User: A phenylalanine on a strand sits at the heart of this site on antibiotic biosynthesis monooxygenase from Pseudomonadota. How does the starting 82-residue minibinder meet it?

Target: MYGVMGKMKAQPGKRADLVAILLDATADMPGCRSYIVAEDLNDADAIWITEVWDDEASHKASLTLPDVKAAITKARPLIAGFESQTITRVLGGTGL

Starting binder: SKEIKEKLKELVKKMVRILEKNRLHGTAEFLESMDLDDFEEDVSDEELEQFFDSISKNLPEEDRKEFRELFRKFMEVYRKLQ

Computed backbone of the complex, before any changes:
């Protein structure tokens, strides 16, 4: 399995709106095993996203989905930056 | 001008290739889908610099250096658009 883990920063006061866009757009994606959006409890502007996919191709294909493309367009003005991104080989876990 | 915007798009494509090489597909798509008209009125030079700097930190040293050089060129050309 293919993993994507990252932290992004929202523009001040925009985190909740950004979270809503992300959760709405990612509800049903082919090849997605897990998509978790979390708010950082110590940084009010930070969001953590943890993703598990069947493979790299499924993850890459998701970026062309109409709902995902629309979400990227809506989310763009709300995003201040991408602070970390990590690509992993997922070996398993509870809930997968 | 159209010529300046075409140069900016070329620089973006080069930066996207570096991100794709490193499997940063989400960030690559985010950057590639960027509408340059949106930046003319609402984004300061400092905001753009912070945004690109945040992306470059996720790259290995060699690719980070190349990405930062492309970003520097992007900012130089972008200022002519203003």
């Amino acid at each position: 399995m293919y993993g994507v883990m990252g932290k992004m920063k929202a523009q001040p006061g925009k985190r909740a709106d950004l979270v809503a866009i992300l959760l709405d757009a990612t509800a049903d994606m082919p090849g997605c095993r897990s998509y978790i959006v979390a708010e950082d409890l110590n940084d009010a502007d930070a969001i953590w996203i943890t993703e598990v996919w069947d493979d790299e191709a499924s993850h890459k294909a998701s970026l062309t989905l109409p709902d995902v493309k629309a979400a990227i367009t809506k989310a763009r003005p709300l995003i201040a930056g991408f602070e970390s991104q990590t690509i992993t080989r997922v070996l398993g876990g509870t809930g997968l | 001008s159209k010529e300046i915007k075409e140069k900016l798009k070329e620089l973006v494509k080069k930066m996207v290739r570096i991100l794709e090489k490193n499997r940063l597909h989400g960030t690559a798509e985010f950057l590639e889908s960027m509408d340059l008209d949106d930046f003319e009125e609402d984004v300061s030079d400092e905001e753009l610099e912070q945004f690109f700097d945040s992306i470059s930190k996720n790259l290995p040293e060699e690719d980070r250096k190349e990405f930062r050089e492309l970003f520097r060129k992007f900012m130089e050309v972008y200022r002519k658009l203003q």

Expert: Every structure and outcome here is a computational prediction, and none comes from an assay. The binder's Phe30, on helix 2, and Phe51, on helix 3, rest against that residue, target Phe82, while binder Ser54 and Asn58 hydrogen-bond to its backbone. Elsewhere, binder Arg23 and His25 engage target Glu56, and binder Ser33 bonds to target Arg76. This design is the current lead.

User: What does S54K do on helix 3?

Expert: Predicted binding is far weaker. Serine hydrogen-bonds to the backbone of target Phe82, whereas the lysine candidate has no reliable placement on the target. A long, charged chain probably cannot fit where a small hydroxyl approaches the strand.

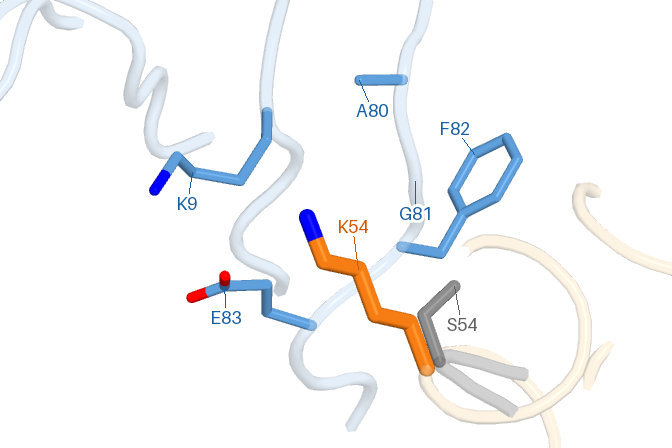
S54K overlaid on the earlier pose, with the old side chain gray, the new one orange, and target residues including Gly81, Phe82 and Glu83 blue. Here and below, any dashes link polar atoms that lie close in one sampled model; the description keeps to bonds found in a majority of the models.

User: And E41L, in the loop after helix 2?

Expert: It ranks about the same, so the current lead stays. Neither glutamate nor leucine keeps hold of the target here. Binder Ile55 gains contact with target Phe82, without evident benefit.

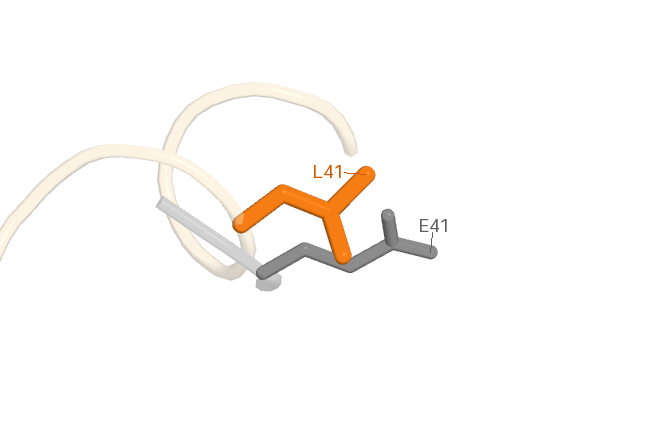
E41L, with no target residue near enough to draw.

User: What about E47Q on helix 3?

Expert: Predicted affinity is essentially unchanged, and the mutation is dropped. Glutamate has no lasting contact and glutamine only grazes target Gln11, suggesting that this charge matters little.

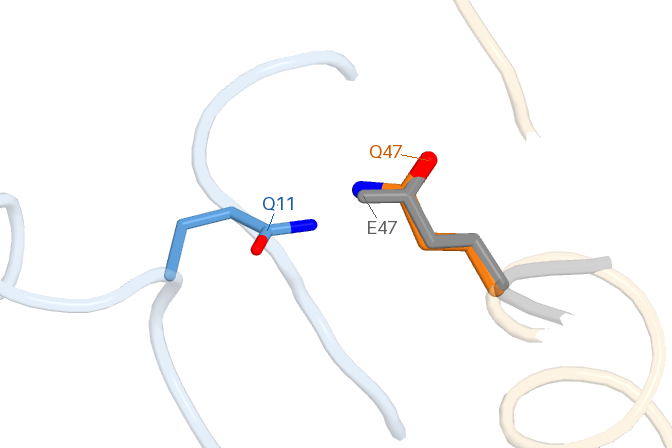
E47Q beside target Gln11.

User: How does F30L fare on helix 2?

Expert: The modelled interface deteriorates sharply. Phenylalanine lies against target Arg76, Ile79 and Phe82, and its backbone bonds to Arg76. With leucine, no convincing complex emerges. This particular sequence may depend on the ring's larger surface to settle in place.

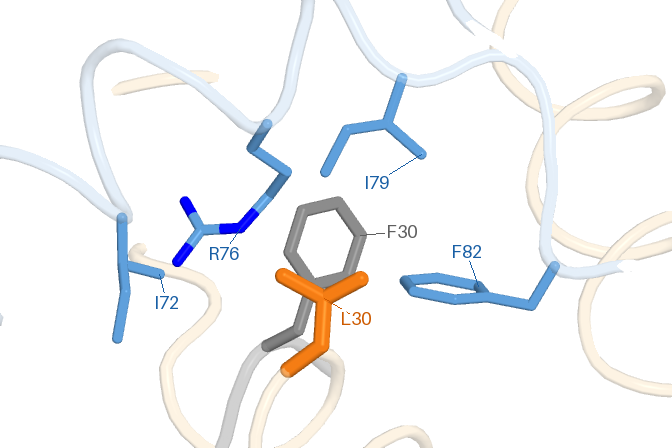
F30L among target Ile72, Arg76, Ile79 and Phe82.

User: What happens with H25R, at the start of that helix?

Expert: This candidate ranks far worse. Histidine hydrogen-bonds to target Glu56 and nestles against His59 and Lys60, but with arginine the binder's position becomes uncertain. Although arginine could pair with Glu56, its length, or its charge so near Lys60, may be unsuitable.

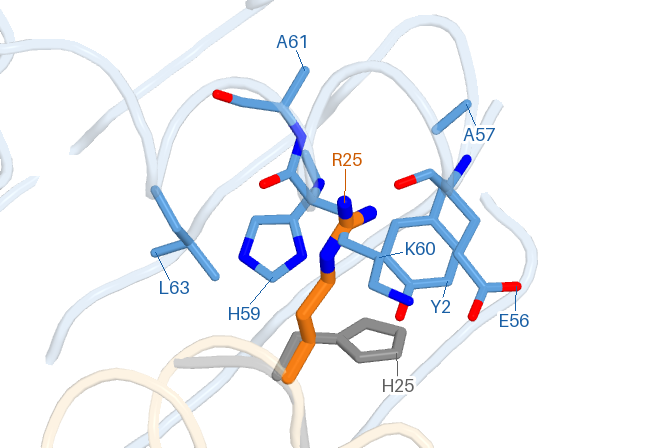
H25R overlaid on the earlier pose, near target Glu56, His59 and Lys60.

User: Suppose helix 2 takes G26I, F30H and S33Q together?

Expert: Predicted affinity is much lower, with no dependable binding arrangement. Isoleucine adds bulk where glycine skims target His59 and Leu63. Histidine makes the ring facing target Ile79 and Phe82 more polar, and glutamine lengthens the side chain that bonds to target Arg76. Any of these could contribute.

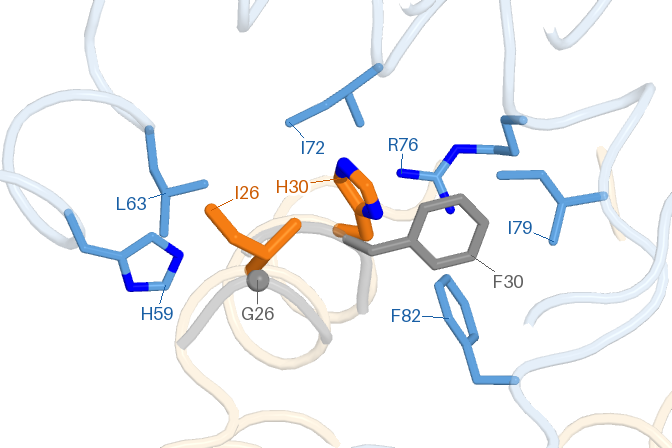
F30H and G26I overlaid on the earlier pose, near target His59, Leu63, Arg76 and Phe82.

User: And E20Y on helix 1, with R23Y and L24V in the following loop?

Expert: Predicted binding is far weaker, and the candidate cannot be placed with confidence. In the current lead, Glu20 brushes target Lys60, Arg23 forms a salt bridge with target Glu56, and Leu24 leans on target Gln85 and Ile87. Losing the charge pair is a plausible cause, but it is not isolated.

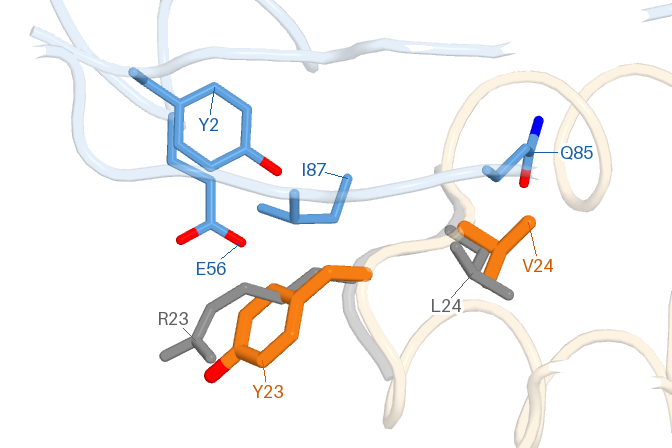
R23Y and L24V overlaid on the earlier pose, with target Tyr2, Glu56, Gln85 and Ile87.

User: What does L24H do by itself?

Expert: The ranking hardly moves, so leucine stays. Histidine keeps the contact with target Gln85 but gives up Ile87. Binder Lys57 gains a salt bridge to target Glu83, while binder Asn58 loses its bond to the target's Gln85 backbone. These shifts may cancel.

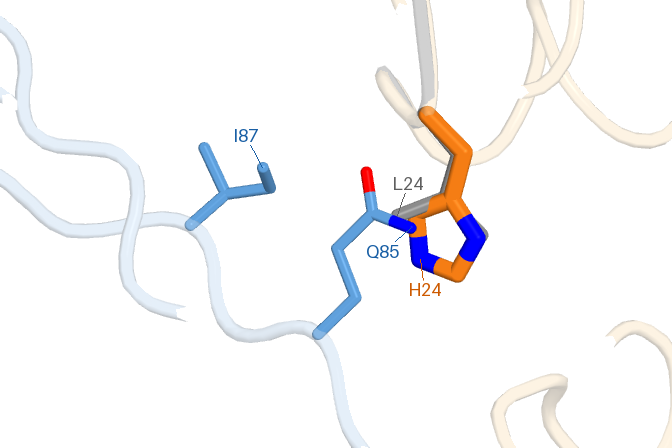
L24H beside target Gln85 and Ile87.

User: How about E3N, early in helix 1?

Expert: Predicted binding is much the same, and the starting design remains the current lead. Neither side chain engages the target steadily. The backbone bond from binder Ser33 to target Arg76 disappears at no apparent cost.

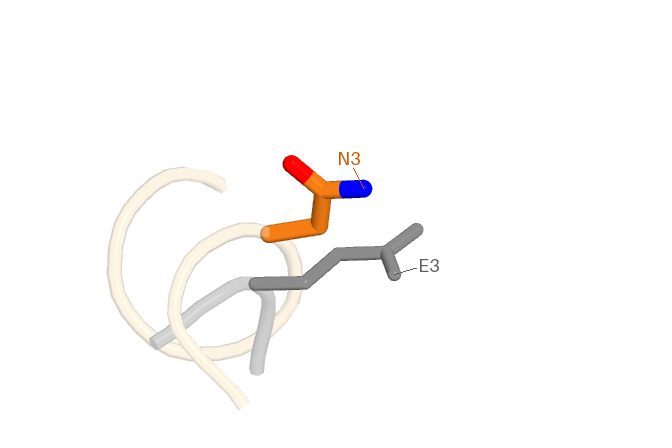
E3N, with no target residue within drawing range.

User: What comes of N58L on helix 3?

Expert: The modelled interface improves, making this the current lead. Asparagine hydrogen-bonds to the backbone of target Phe82 and Gln85. Leucine gives up those bonds, keeps touching Ser84 and Gln85, and adds nonpolar contact with Phe82. Covering that ring may be worth more than polar bonds for which water competes.

Other contacts shift too. Binder Ser54 and Ile55 settle against target Gly81 and Phe82 respectively, and binder Glu29 moves from target Leu63 to Ile72. Binder His25 loses its packing against target Glu56, and binder Ser33 its backbone bond to target Arg76.

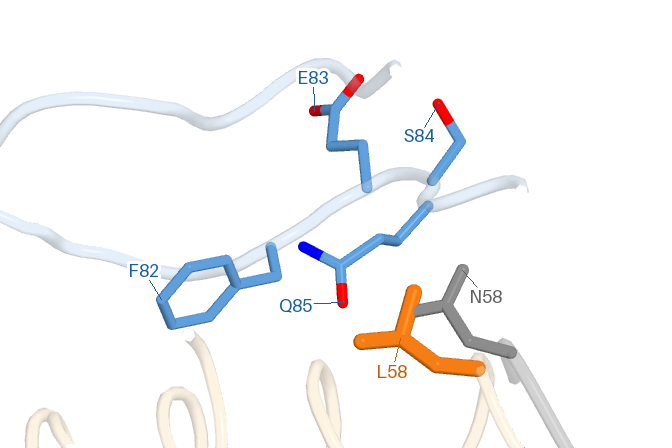
N58L alongside target Phe82, Glu83, Ser84 and Gln85.

User: On that background, what about L24Q in the loop, with E47P and F51Y on helix 3?

Expert: Predicted affinity stays level, and none is carried forward. Glutamine trades leucine's packing against target Gln85 for a bond to its backbone. Proline, like glutamate, makes no steady contact, and tyrosine preserves the aromatic contact with target Phe82. The new bond may be offset by binder His25 leaving target His59 and binder Thr27 losing its bond to Gln85.

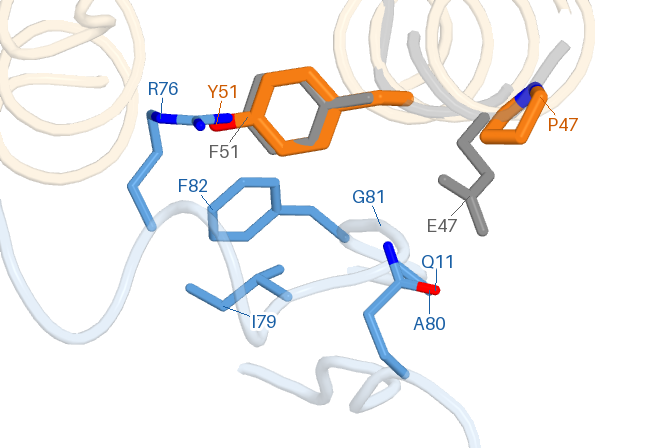
F51Y and E47P near target Gln11, Ile79 and Phe82.

User: What does F30L do with Leu58 present?

Expert: Predicted binding is stronger, and the mutation joins the current lead. Leucine meets target Ile72, Arg76, Ile79 and Phe82 just as phenylalanine does, while binder Glu29 regains target Leu63. The same mutation ranks far worse in the starting design, and N58L is the only difference between those backgrounds. Perhaps Leu58 secures the binder enough for a smaller side chain to fit to advantage, though the contacts alone do not explain the reversal.

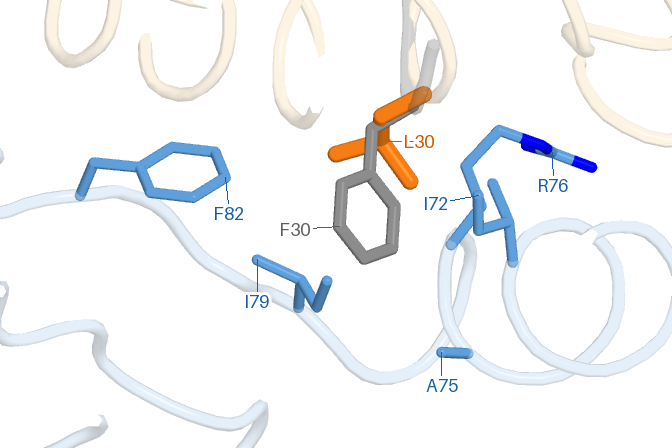
F30L surrounded by target Ile72, Ala75, Arg76, Ile79 and Phe82.

User: How do T27F and E29F on helix 2 fare together with L58S?

Expert: The candidate ranks far worse. Phe27 replaces threonine's hydrogen bond to target Gln85 with packing against Phe82 and Gln85, and Phe29 adds target Lys69 to that position's neighbours. Ser58 bonds to the target's Gln85 backbone but surrenders leucine's packing. Despite gains elsewhere, binder Leu30 loses target Ile79 and binder Met34 loses target Arg76, so the new contacts may come at the expense of the central fit.

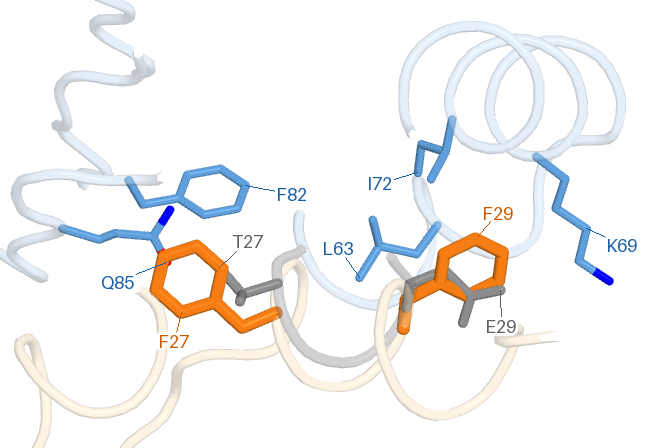
E29F and T27F with target Leu63, Lys69, Ile72, Phe82 and Gln85.

User: And I55Y on helix 3?

Expert: Predicted affinity is lower, so isoleucine stays. Both side chains touch target Phe82, but with tyrosine the bond from binder Thr27 to target Gln85 is lost. The bulkier ring may nudge the binder out of alignment.

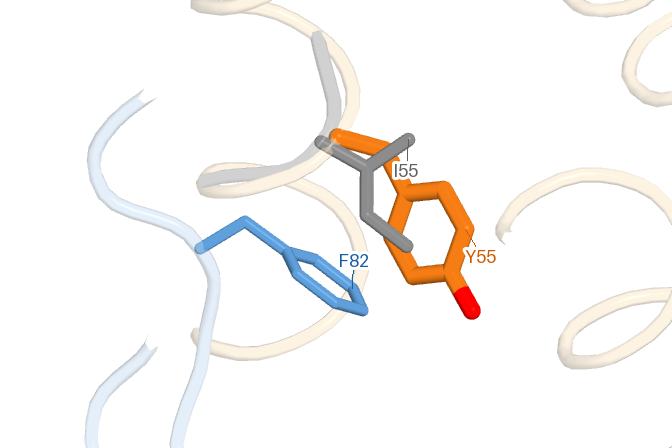
I55Y next to target Phe82.

User: What about L36E and D37E at the end of helix 2, plus E41L in the loop?

Expert: The modelled interface improves greatly, and this becomes the current lead. None of the replaced residues holds a steady target contact. Now Glu36 forms a salt bridge with target Lys69, while Glu37, longer than aspartate, pairs with target Arg76 and rests on Thr73. Leu41 lies along Arg76 and bonds to it through its own backbone. Binder Val43, Glu47 and Phe51 also gain target Pro77, Gln11 and Ile79 respectively.

The acids plausibly complement this positively charged target helix. E41L alone is neutral in the starting design, but its share here cannot be separated from theirs.

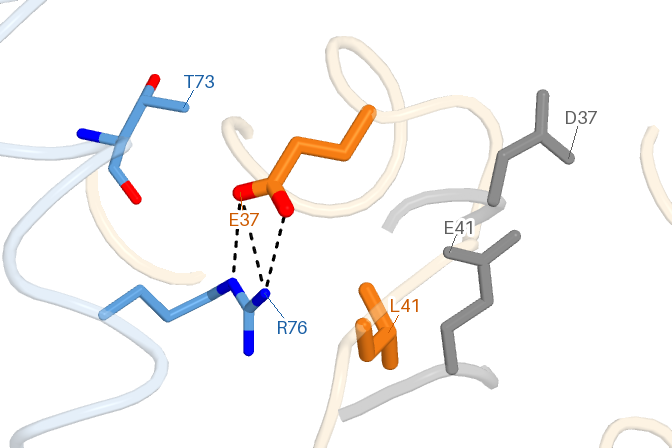
D37E and E41L near target Thr73 and Arg76, with the old binder overlaid on the new pose.

User: What follows from L24Y in the loop, with I55L and L58Q on helix 3?

Expert: Predicted binding is much weaker. Tyr24 adds contact with target Ile87 and a bond to the Gln85 backbone, and Leu55 still touches target Phe82, but Gln58 loses that ring. Binder Glu36, Glu37 and His25 also part from target Lys69, Thr73 and His59 respectively. New bonds from binder Arg23 to target Tyr2 and binder Asp38 to target Arg76 apparently do not compensate. A polar residue at 58 is a reasonable suspect, though unproven.

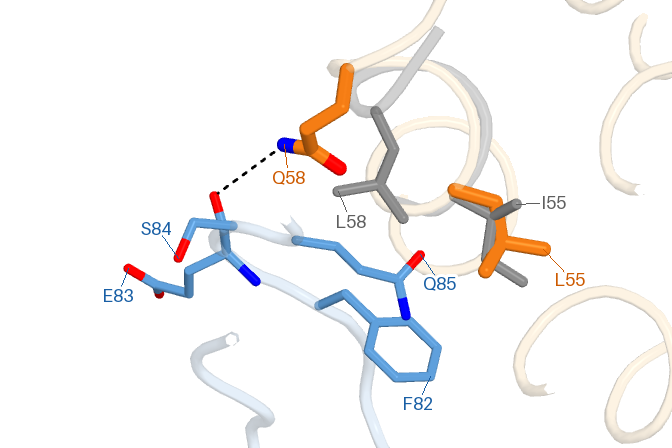
L58Q and I55L beside target Phe82, Glu83, Ser84 and Gln85.

User: And N22H on helix 1, with H25N and E29R on helix 2?

Expert: It ranks about level, leaving the current lead in place. Position 22 only skims target Ile87 either way. Asn25 lacks histidine's bond to target Glu56 and its close packing, and Arg29 rests on target Leu63 instead of Ile72. Binder Arg23 loses packing against Glu56, and binder Glu36 its bridge to target Lys69. The contacts do not explain why these losses cost so little.

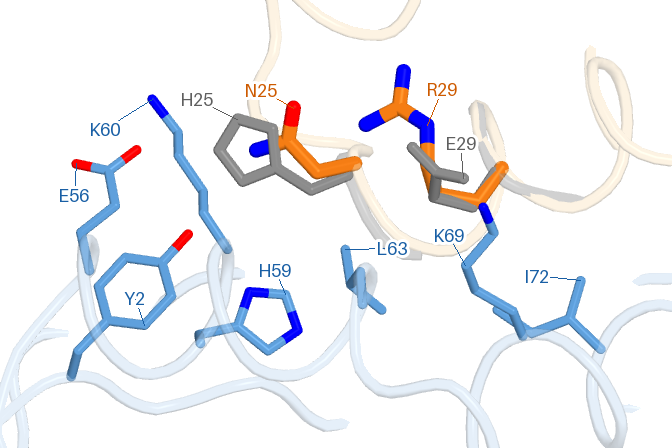
H25N and E29R near target Glu56, His59, Lys60, Leu63 and Ile72.

User: Which design ranks best overall?

Expert: The one carrying F30L, L36E, D37E, E41L and N58L. Its predicted binding is far stronger than the starting design's, and its interface is modelled with confidence.

Final binder: SKEIKEKLKELVKKMVRILEKNRLHGTAELLESMDEEDFELDVSDEELEQFFDSISKLLPEEDRKEFRELFRKFMEVYRKLQ

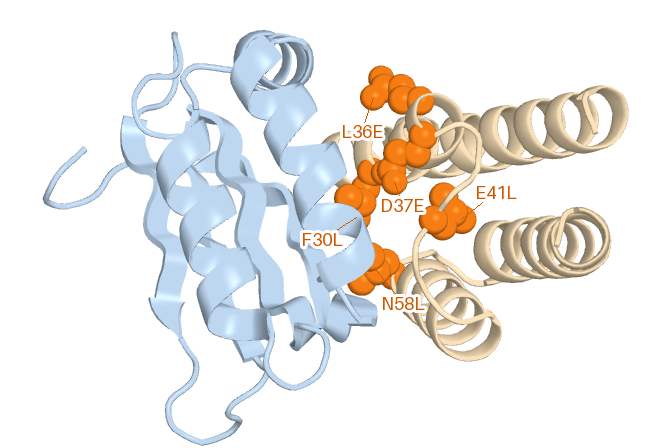
The whole final complex, with the target pale blue, the binder pale orange, and side chains that differ from the start as orange spheres.

User: So what does this target want from a binder?

Expert: The predictions favor nonpolar cover for target Phe82 and Ile79, supplied by binder Leu30, Phe51, Ile55 and Leu58, with leucine preferred at 30 only once Leu58 is present. They favor small hydrogen-bonding residues along the target strand: Ser54 for the Phe82 backbone and Thr27 for Gln85. As a group, glutamates at 36 and 37 and leucine at 41 suit target Lys69 and Arg76. Binder Arg23 and His25 serve target Glu56, although the smaller asparagine is tolerated at 25 in one combination.

Binder positions 3 and 47 look permissive, and 24 accepts histidine or glutamine. The predictions disfavor long, positive side chains at 25 and 54, tyrosine at 55, and combinations that remove Arg23 or put polar residues at 30 or 58.